# Side-chain replacements in a minibinder against the ribonuclease P protein

The target was the protein component of ribonuclease P from Planctomycetota, part of the enzyme that trims the 5′ ends of precursor tRNAs. All structures and effects described here were computed by a prediction model, not measured, and real binding may differ.

Target sequence: MSDFSFDRSRRLLKKIEFDRVFARRRSAGDGMLILYACENNLPHSRIGLVVSRKAGNAVIRNRWKRCLREAFRLAQQQLPLGLDLVALPRAGATPTMPRVQQSLRSLSDRLARQLS

Starting minibinder, 73 residues: MSEAERERLRQARDAKEAADTVLEFRLEQDKDDSEEGRRHRASIRRFIRRKIRQAKTKREAQDVTVLIMRIPV

Co-folded model of the target and the binder:
């Protein structure tokens, strides 16, 4: 079905996990997303989503969540290893898979360079 | 205005947007529908939005985001 690499082991869900990423204070943004990152000690990356009502109605918020999860799943092999990421949709941006995927990959590369 | 200054302002603006997004995300997780719960969330929102407005740098705005994650709700 879907790649098991995006199961719960690849998600940030707990408040303390989000707190740790935000406390690292490393972020980058473009027209689609603001992305935060923090080093982890895992042989893979994880992602947390901060999708609030500012991103739109329920239909739009669900589209953001689907796009971000799928973009992360498809990009998993190409993302920098060892990062916990938190993704925040920009107010007013429209979620489409090509743009979300490109944004996630581009911002992740920038953050990996900042943290290395 | 120099390109370096434009970039600093852009980064601060982005960090302030992130703080506001995180604020609303945290407040939406509070399920208390009582009048007291709504007043409490309104009080937190006013307090935090003042902090966001006062932040002048990316770092100052990011400090507000960390504060938001640590406010009891």
């Amino acid at each position: 079905m879907s790649d098991f690499s995006f199961d719960r082991s690849r998600r940030l869900l707990k408040k303390i996990e989000f707190d740790r990423v935000f406390a690292r204070r490393r972020s980058a943004g473009d027209g689609m997303l603001i992305l935060y990152a923090c080093e982890n000690n895992l042989p893979h990356s994880r992602i947390g989503l901060v999708v609030s009502r500012k991103a739109g109605n329920a239909v739009i918020r669900n589209r953001w969540k689907r796009c971000l999860r799928e973009a992360f799943r498809l990009a998993q092999q190409q993302l920098p290893l060892g990062l916990d990421l938190v993704a925040l949709p920009r107010a007013g941006a429209t979620p489409t898979m090509p743009r979300v995927q490109q944004s996630l990959r581009s911002l992740s590369d920038r953050l990996a360079r900042q943290l290395s | 205005m120099s390109e370096a200054e434009r970039e600093r302002l852009r980064q601060a603006r982005d960090a302030k947007e992130a703080a506001d997004t995180v604020l609303e995300f945290r407040l939406e997780q509070d399920k208390d529908d009582s009048e007291e719960g709504r007043r409490h969330r309104a009080s937190i929102r006013r307090f935090i939005r003042r902090k966001i407005r006062q932040a002048k740098t990316k770092r100052e705005a990011q400090d507000v985001t960390v504060l938001i994650m640590r406010i009891p709700v």

The site comprised a target helix bearing K15, F18, D19, F22 and A23, a strand surface including S27, I34, Y36, V50 and L88, and the basic residues R25, R53, K54 and R90. Binder helix 1 lay across the strands from R90 to R53, while helix 3 faced the stretch from K15 to S27. Each step was made on the running best and compared with it.

## The two contact helices and a loop

In step 1, Q62->E/V66->Y in binder helix 3 weakened predicted binding. E62 kept the hydrogen bond to target S27 but lost the one to the R25 backbone. Y66 lay against target A23 and R25 instead of F22, and binder R70 lost its salt bridge to target D19. Either replacement could have been responsible.

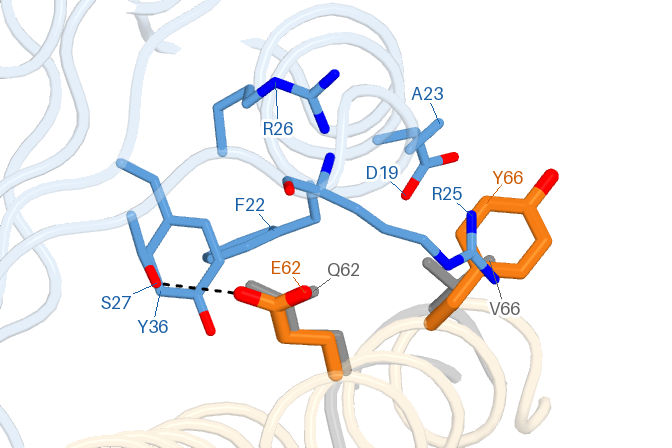
Q62->E/V66->Y near target F22, A23, R25 and S27, with old side chains in gray, new ones in orange and target residues in blue. Here and below, any dashes link polar atoms that lie close in one sampled model; some don't hold up in repeat predictions, and the text doesn't count them.

Due to E28->L in helix 1, the modelled interaction was severely undermined in step 2. The glutamate had rested on target S52 and R53 and hydrogen-bonded to the R53 backbone, whereas the variant could not be placed reliably. A leucine side chain offers neither that bond nor a negative charge, which probably mattered beside this basic patch.

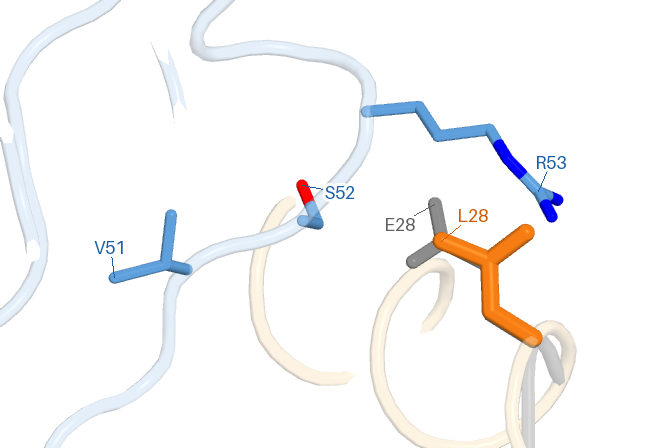
E28->L laid onto the earlier design's pose, beside target V51, S52 and R53.

When E24->A was introduced into helix 1 in step 3, predicted binding was weakened. Alanine still touched target K54, but binder T21 lost its hydrogen bond to that lysine. The glutamate may have helped hold the flexible, positive side chain in position.

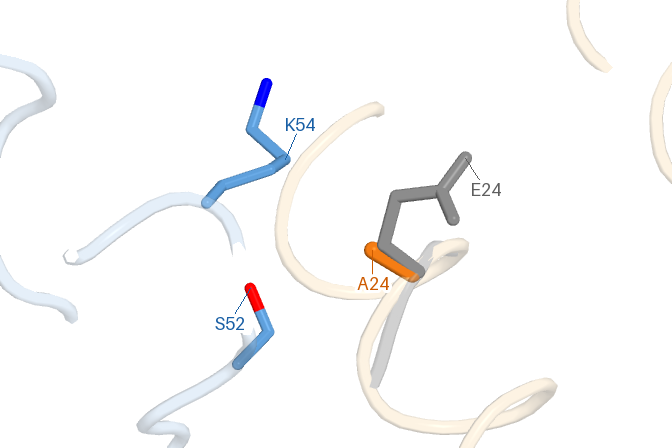
E24->A beside target S52 and K54.

By the model's reckoning, the A18->K/R70->P variant of step 4 was a far weaker binder than the running best. Binder A18 had contacted target I34 and Y36, and binder R70 had paired with target D19, but no dependable arrangement emerged for the variant. Lysine added positive charge against a basic protein, while proline removed a salt bridge and could have distorted helix 3. Their effects were not separated.

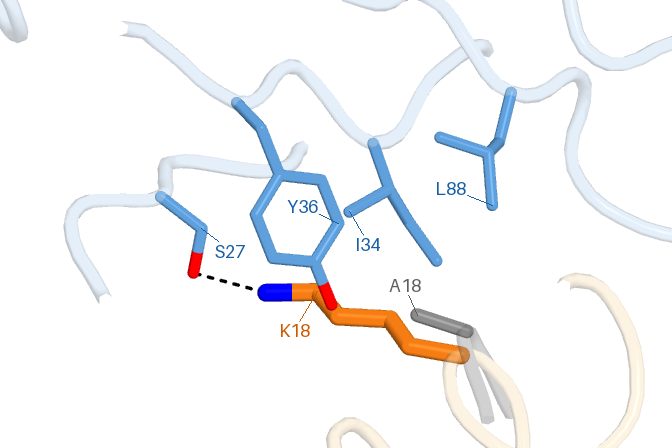
A18->K among target S27, I34, Y36 and L88.

On introducing D30->A in step 5, we saw tighter predicted binding, and this variant became the running best. Neither residue at this binder loop position made lasting contact with the target. Elsewhere, binder M69 gained contact with target F18, and binder A18 lost contact with target Y36. The benefit was presumably indirect.

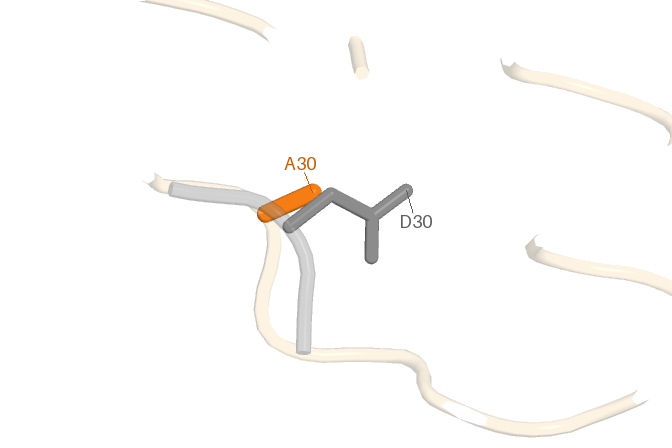
D30->A, with no target residue close enough to be drawn.

## Helix 3 and the surface around target F22

In step 6, T65->W greatly weakened computed binding. Tryptophan kept the threonine's contact with target F22 and also reached Y36, but binder K58 and Q62 lost their hydrogen bonds to target S27, and binder R59 came away from target R25. The large indole may have displaced that end of helix 3.

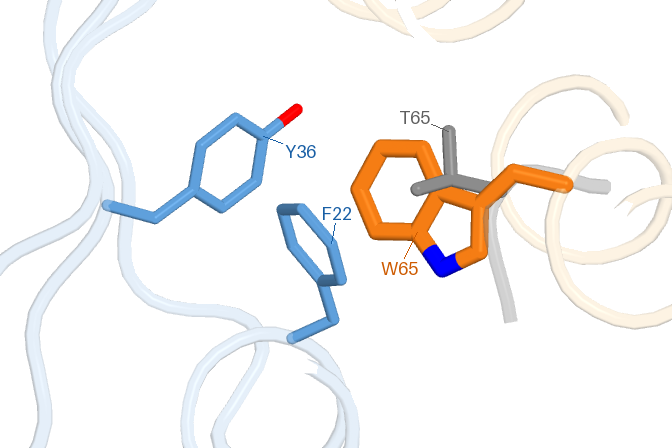
T65->W beside target F22 and Y36.

Due to M69->L in step 7, the predicted interaction was undermined. Methionine had fitted among target K15, F18, D19 and F22. Leucine preserved the backbone hydrogen bond to K15 but packed against only D19 and F22, suggesting that a shorter, branched side chain filled this surface less well.

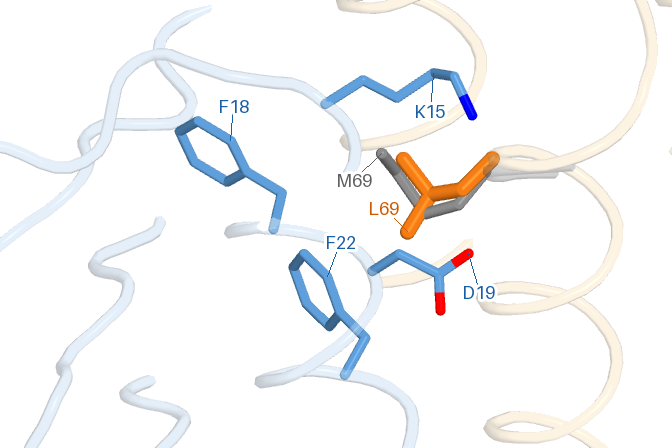
M69->L among target K15, F18, D19 and F22.

When Q62->Y/T65->W was introduced in step 8, modelled binding was greatly weakened. No trustworthy complex was obtained, so the fate of the earlier contacts with target R25, S27 and F22 was unknown. W65 had already been costly alone, and adding Y62 did not rescue it.

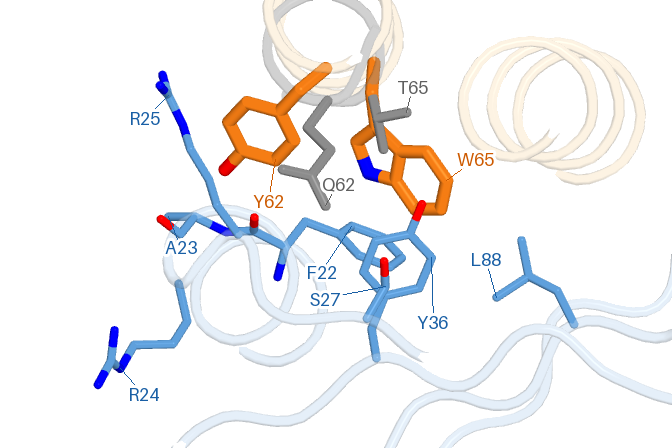
Q62->Y/T65->W near target F22, R25, S27 and Y36.

The model judged the V66->S variant of step 9 a much weaker binder than the running best. Valine had lain against target F22, whereas serine only grazed A23 and R25, and binder M69 and R70 also lost some packing. A small polar side chain was probably a poor substitute beside this hydrophobic patch.

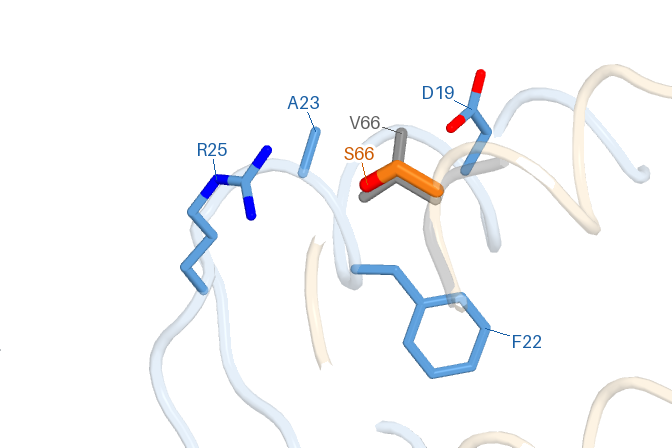
V66->S near target D19, F22, A23 and R25.

## The strand surface and nearby basic residues

In step 10, A18->I in helix 1 sharply weakened predicted binding. Isoleucine touched target Y36 as well as I34, but binder E17 lost its contact with target I34 and its hydrogen bond to the A91 backbone, and binder T21 left target L88. Branching close to the backbone may have kept the helix from seating properly.

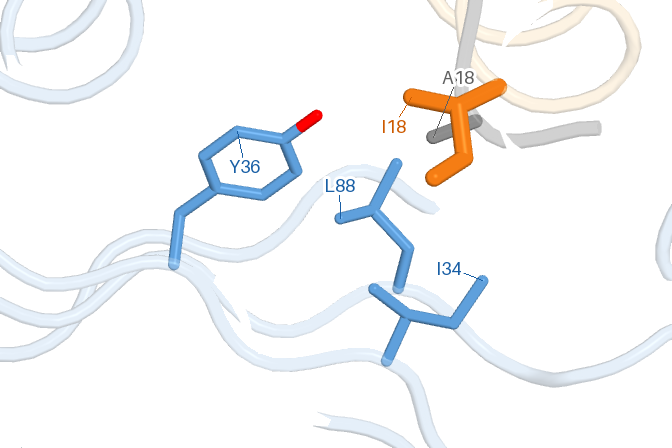
A18->I beside target I34, Y36 and L88.

Due to R26->D in binder helix 1, the computed interaction was severely undermined in step 11. The arginine had only brushed target K15, yet the variant had no reliable placement. The contacts did not explain so large a loss.

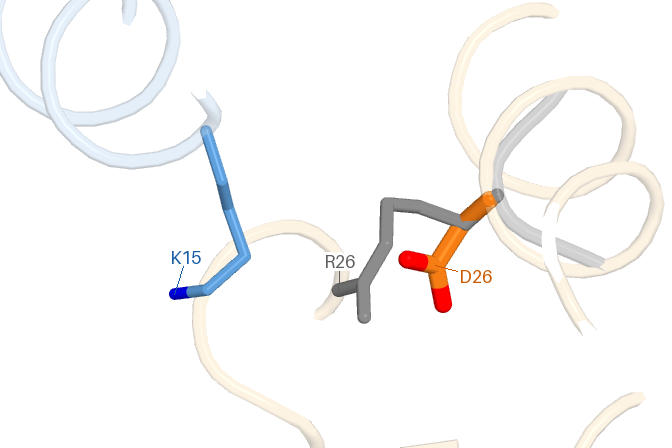
Binder R26->D laid onto the earlier design's pose, beside target K15.

When Q62->L was introduced into helix 3 in step 12, expected binding was much weaker. Leucine stayed against target R25 and reached Y36, but could not reproduce the glutamine's hydrogen bond to S27. The position appeared to need a polar group more than additional hydrophobic contact.

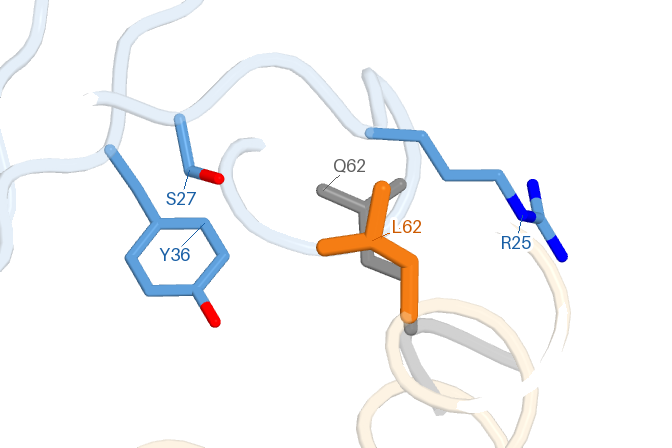
Q62->L beside target R25, S27 and Y36.

By the model's reckoning, the R59->D variant of step 13 bound about as well as the running best, and it was not retained. The arginine in helix 3 had lain against the like-charged target R25, while aspartate made a backbone hydrogen bond to it. Any relief of repulsion may have been offset by lost packing of binder V66 and M69 against target F22 and F18, respectively.

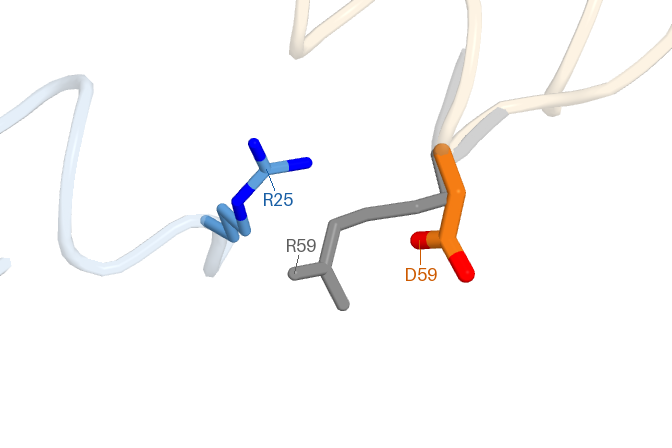
R59->D beside target R25.

On introducing A18->E in step 14, we saw far tighter predicted binding, and E18 joined A30 in the running best. Glutamate kept the contact with target I34 and both packed against and hydrogen-bonded to Y36, which also gained a bond from binder Q62. Unlike isoleucine or lysine, it combined an unbranched stem with a carboxylate, plausibly suiting the tyrosine hydroxyl and the basic surroundings.

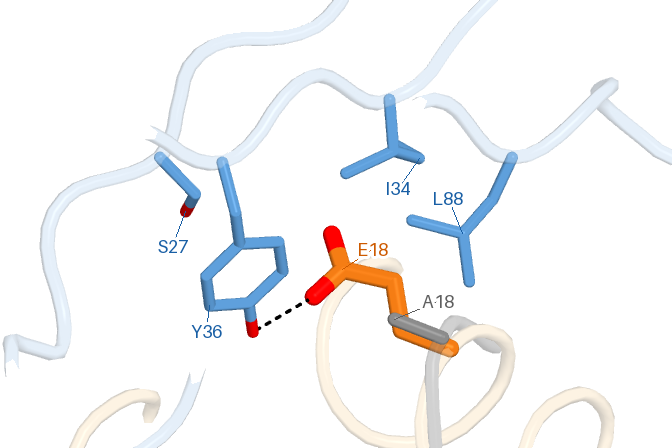
A18->E among target S27, I34, Y36 and L88.

## Helix 1 between target I34 and S52

In step 15, F25->S/Q29->N greatly weakened modelled binding. The phenylalanine had rested on target V50, whereas serine scarcely reached V50 or S52. Binder position 29 had no persistent contact before or after, and packing against target K54 passed from binder E24 to D20. Neither replacement could be blamed individually.

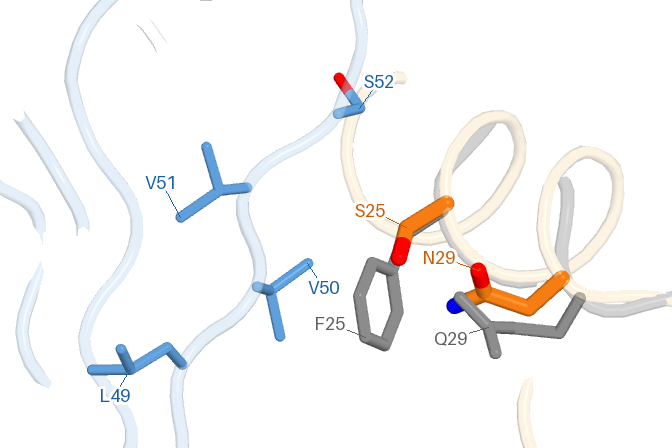
F25->S/Q29->N near target L49, V50, V51 and S52.

Due to E18->A/F25->S in step 16, the predicted interaction was reinforced, and the variant became the running best. The hydrogen bonds to target Y36 disappeared and binder S25 again made little contact, but binder E17 gained packing against target I34 and R90, as did binder D20 against target K54.

This design differed from that of step 5 only by S25, so serine was favored over phenylalanine alongside A18, perhaps by letting helix 1 settle differently. The loss in step 15 may therefore have come from N29 or from combining S25 with E18.

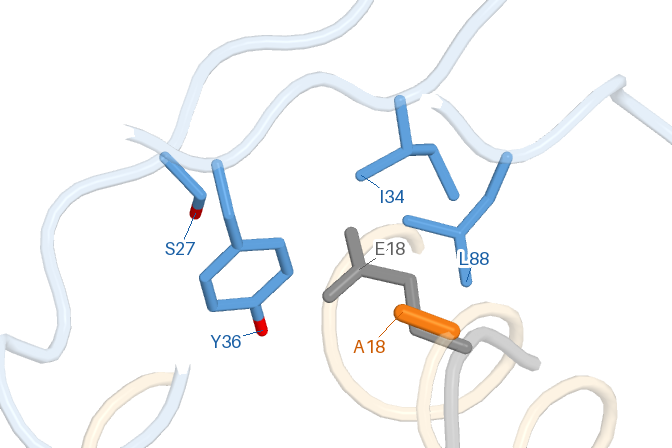
E18->A among target S27, I34, Y36 and L88.

## The target helix around D19 and F22

When Q62->D/T65->Y was introduced in step 17, computed binding was essentially unchanged, and the pair was not kept. D62 exchanged the glutamine's hydrogen bonds to target R25 and S27 for one to Y36. Y65 stayed against target F22 and added hydrogen bonds to D19, which tryptophan had not done. Gains and losses appeared to balance.

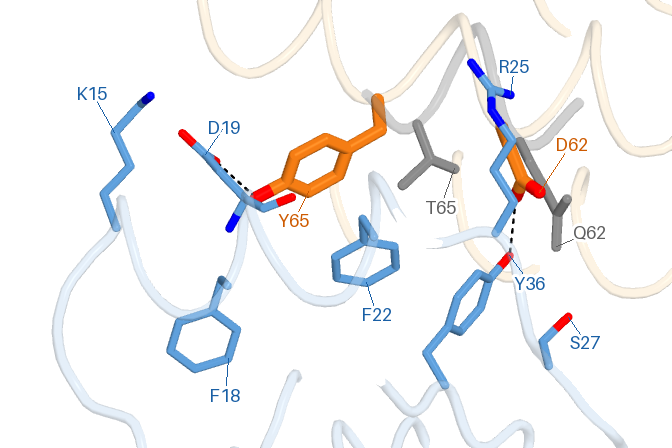
Q62->D/T65->Y near target D19, F22, R25, S27 and Y36.

The model rated the V22->A/M69->W variant of step 18 a weaker binder than the running best. Tryptophan covered the same target residues as methionine and also reached V50, but binder A22 gave up the valine's contact with target F22 and only skimmed V50 and L88. Either that lost packing or the added bulk could have been responsible.

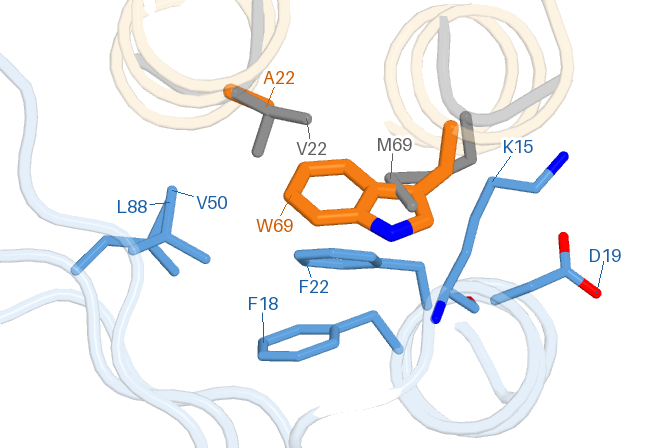
V22->A/M69->W near target K15, F18, F22, V50 and L88.

## The interface as a whole

The best design was that of step 16, which differed from the start by F25->S/D30->A and was predicted to bind far better, with a confidently modelled interface.

Final sequence: MSEAERERLRQARDAKEAADTVLESRLEQAKDDSEEGRRHRASIRRFIRRKIRQAKTKREAQDVTVLIMRIPV

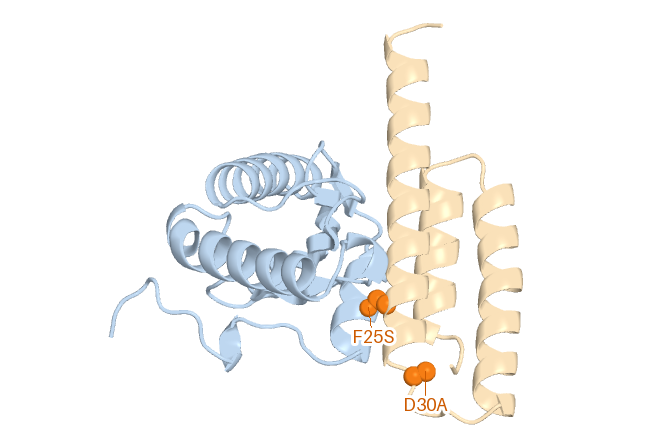
The final complex, with the target in pale blue, the binder in pale orange and the side chains that differ from the start as orange spheres.

The predictions favored an acidic face on binder helix 1, with D14 and E17 against target R90, D20 and E24 against target K54, and E28 against target S52 and R53. Around target F22, they favored the moderately sized binder residues V22, T65, V66 and M69, flanked by salt bridges from binder D63 and R70 to target R25 and D19. Binder position 62 was best served by a hydrogen-bonding side chain, and loop position 30 by alanine rather than aspartate. Positions 18 and 25 were best considered together: E18 with F25 did well, and A18 with S25 did better.

The predictions argued against removing the binder's acids at 24 and 28, and against isoleucine at 18, aspartate at 26, leucine at 62 or 69, tryptophan at 65 and serine at 66. Larger hydrophobic side chains often touched more of the target, but brought no predicted gain where nearby hydrogen bonds were lost.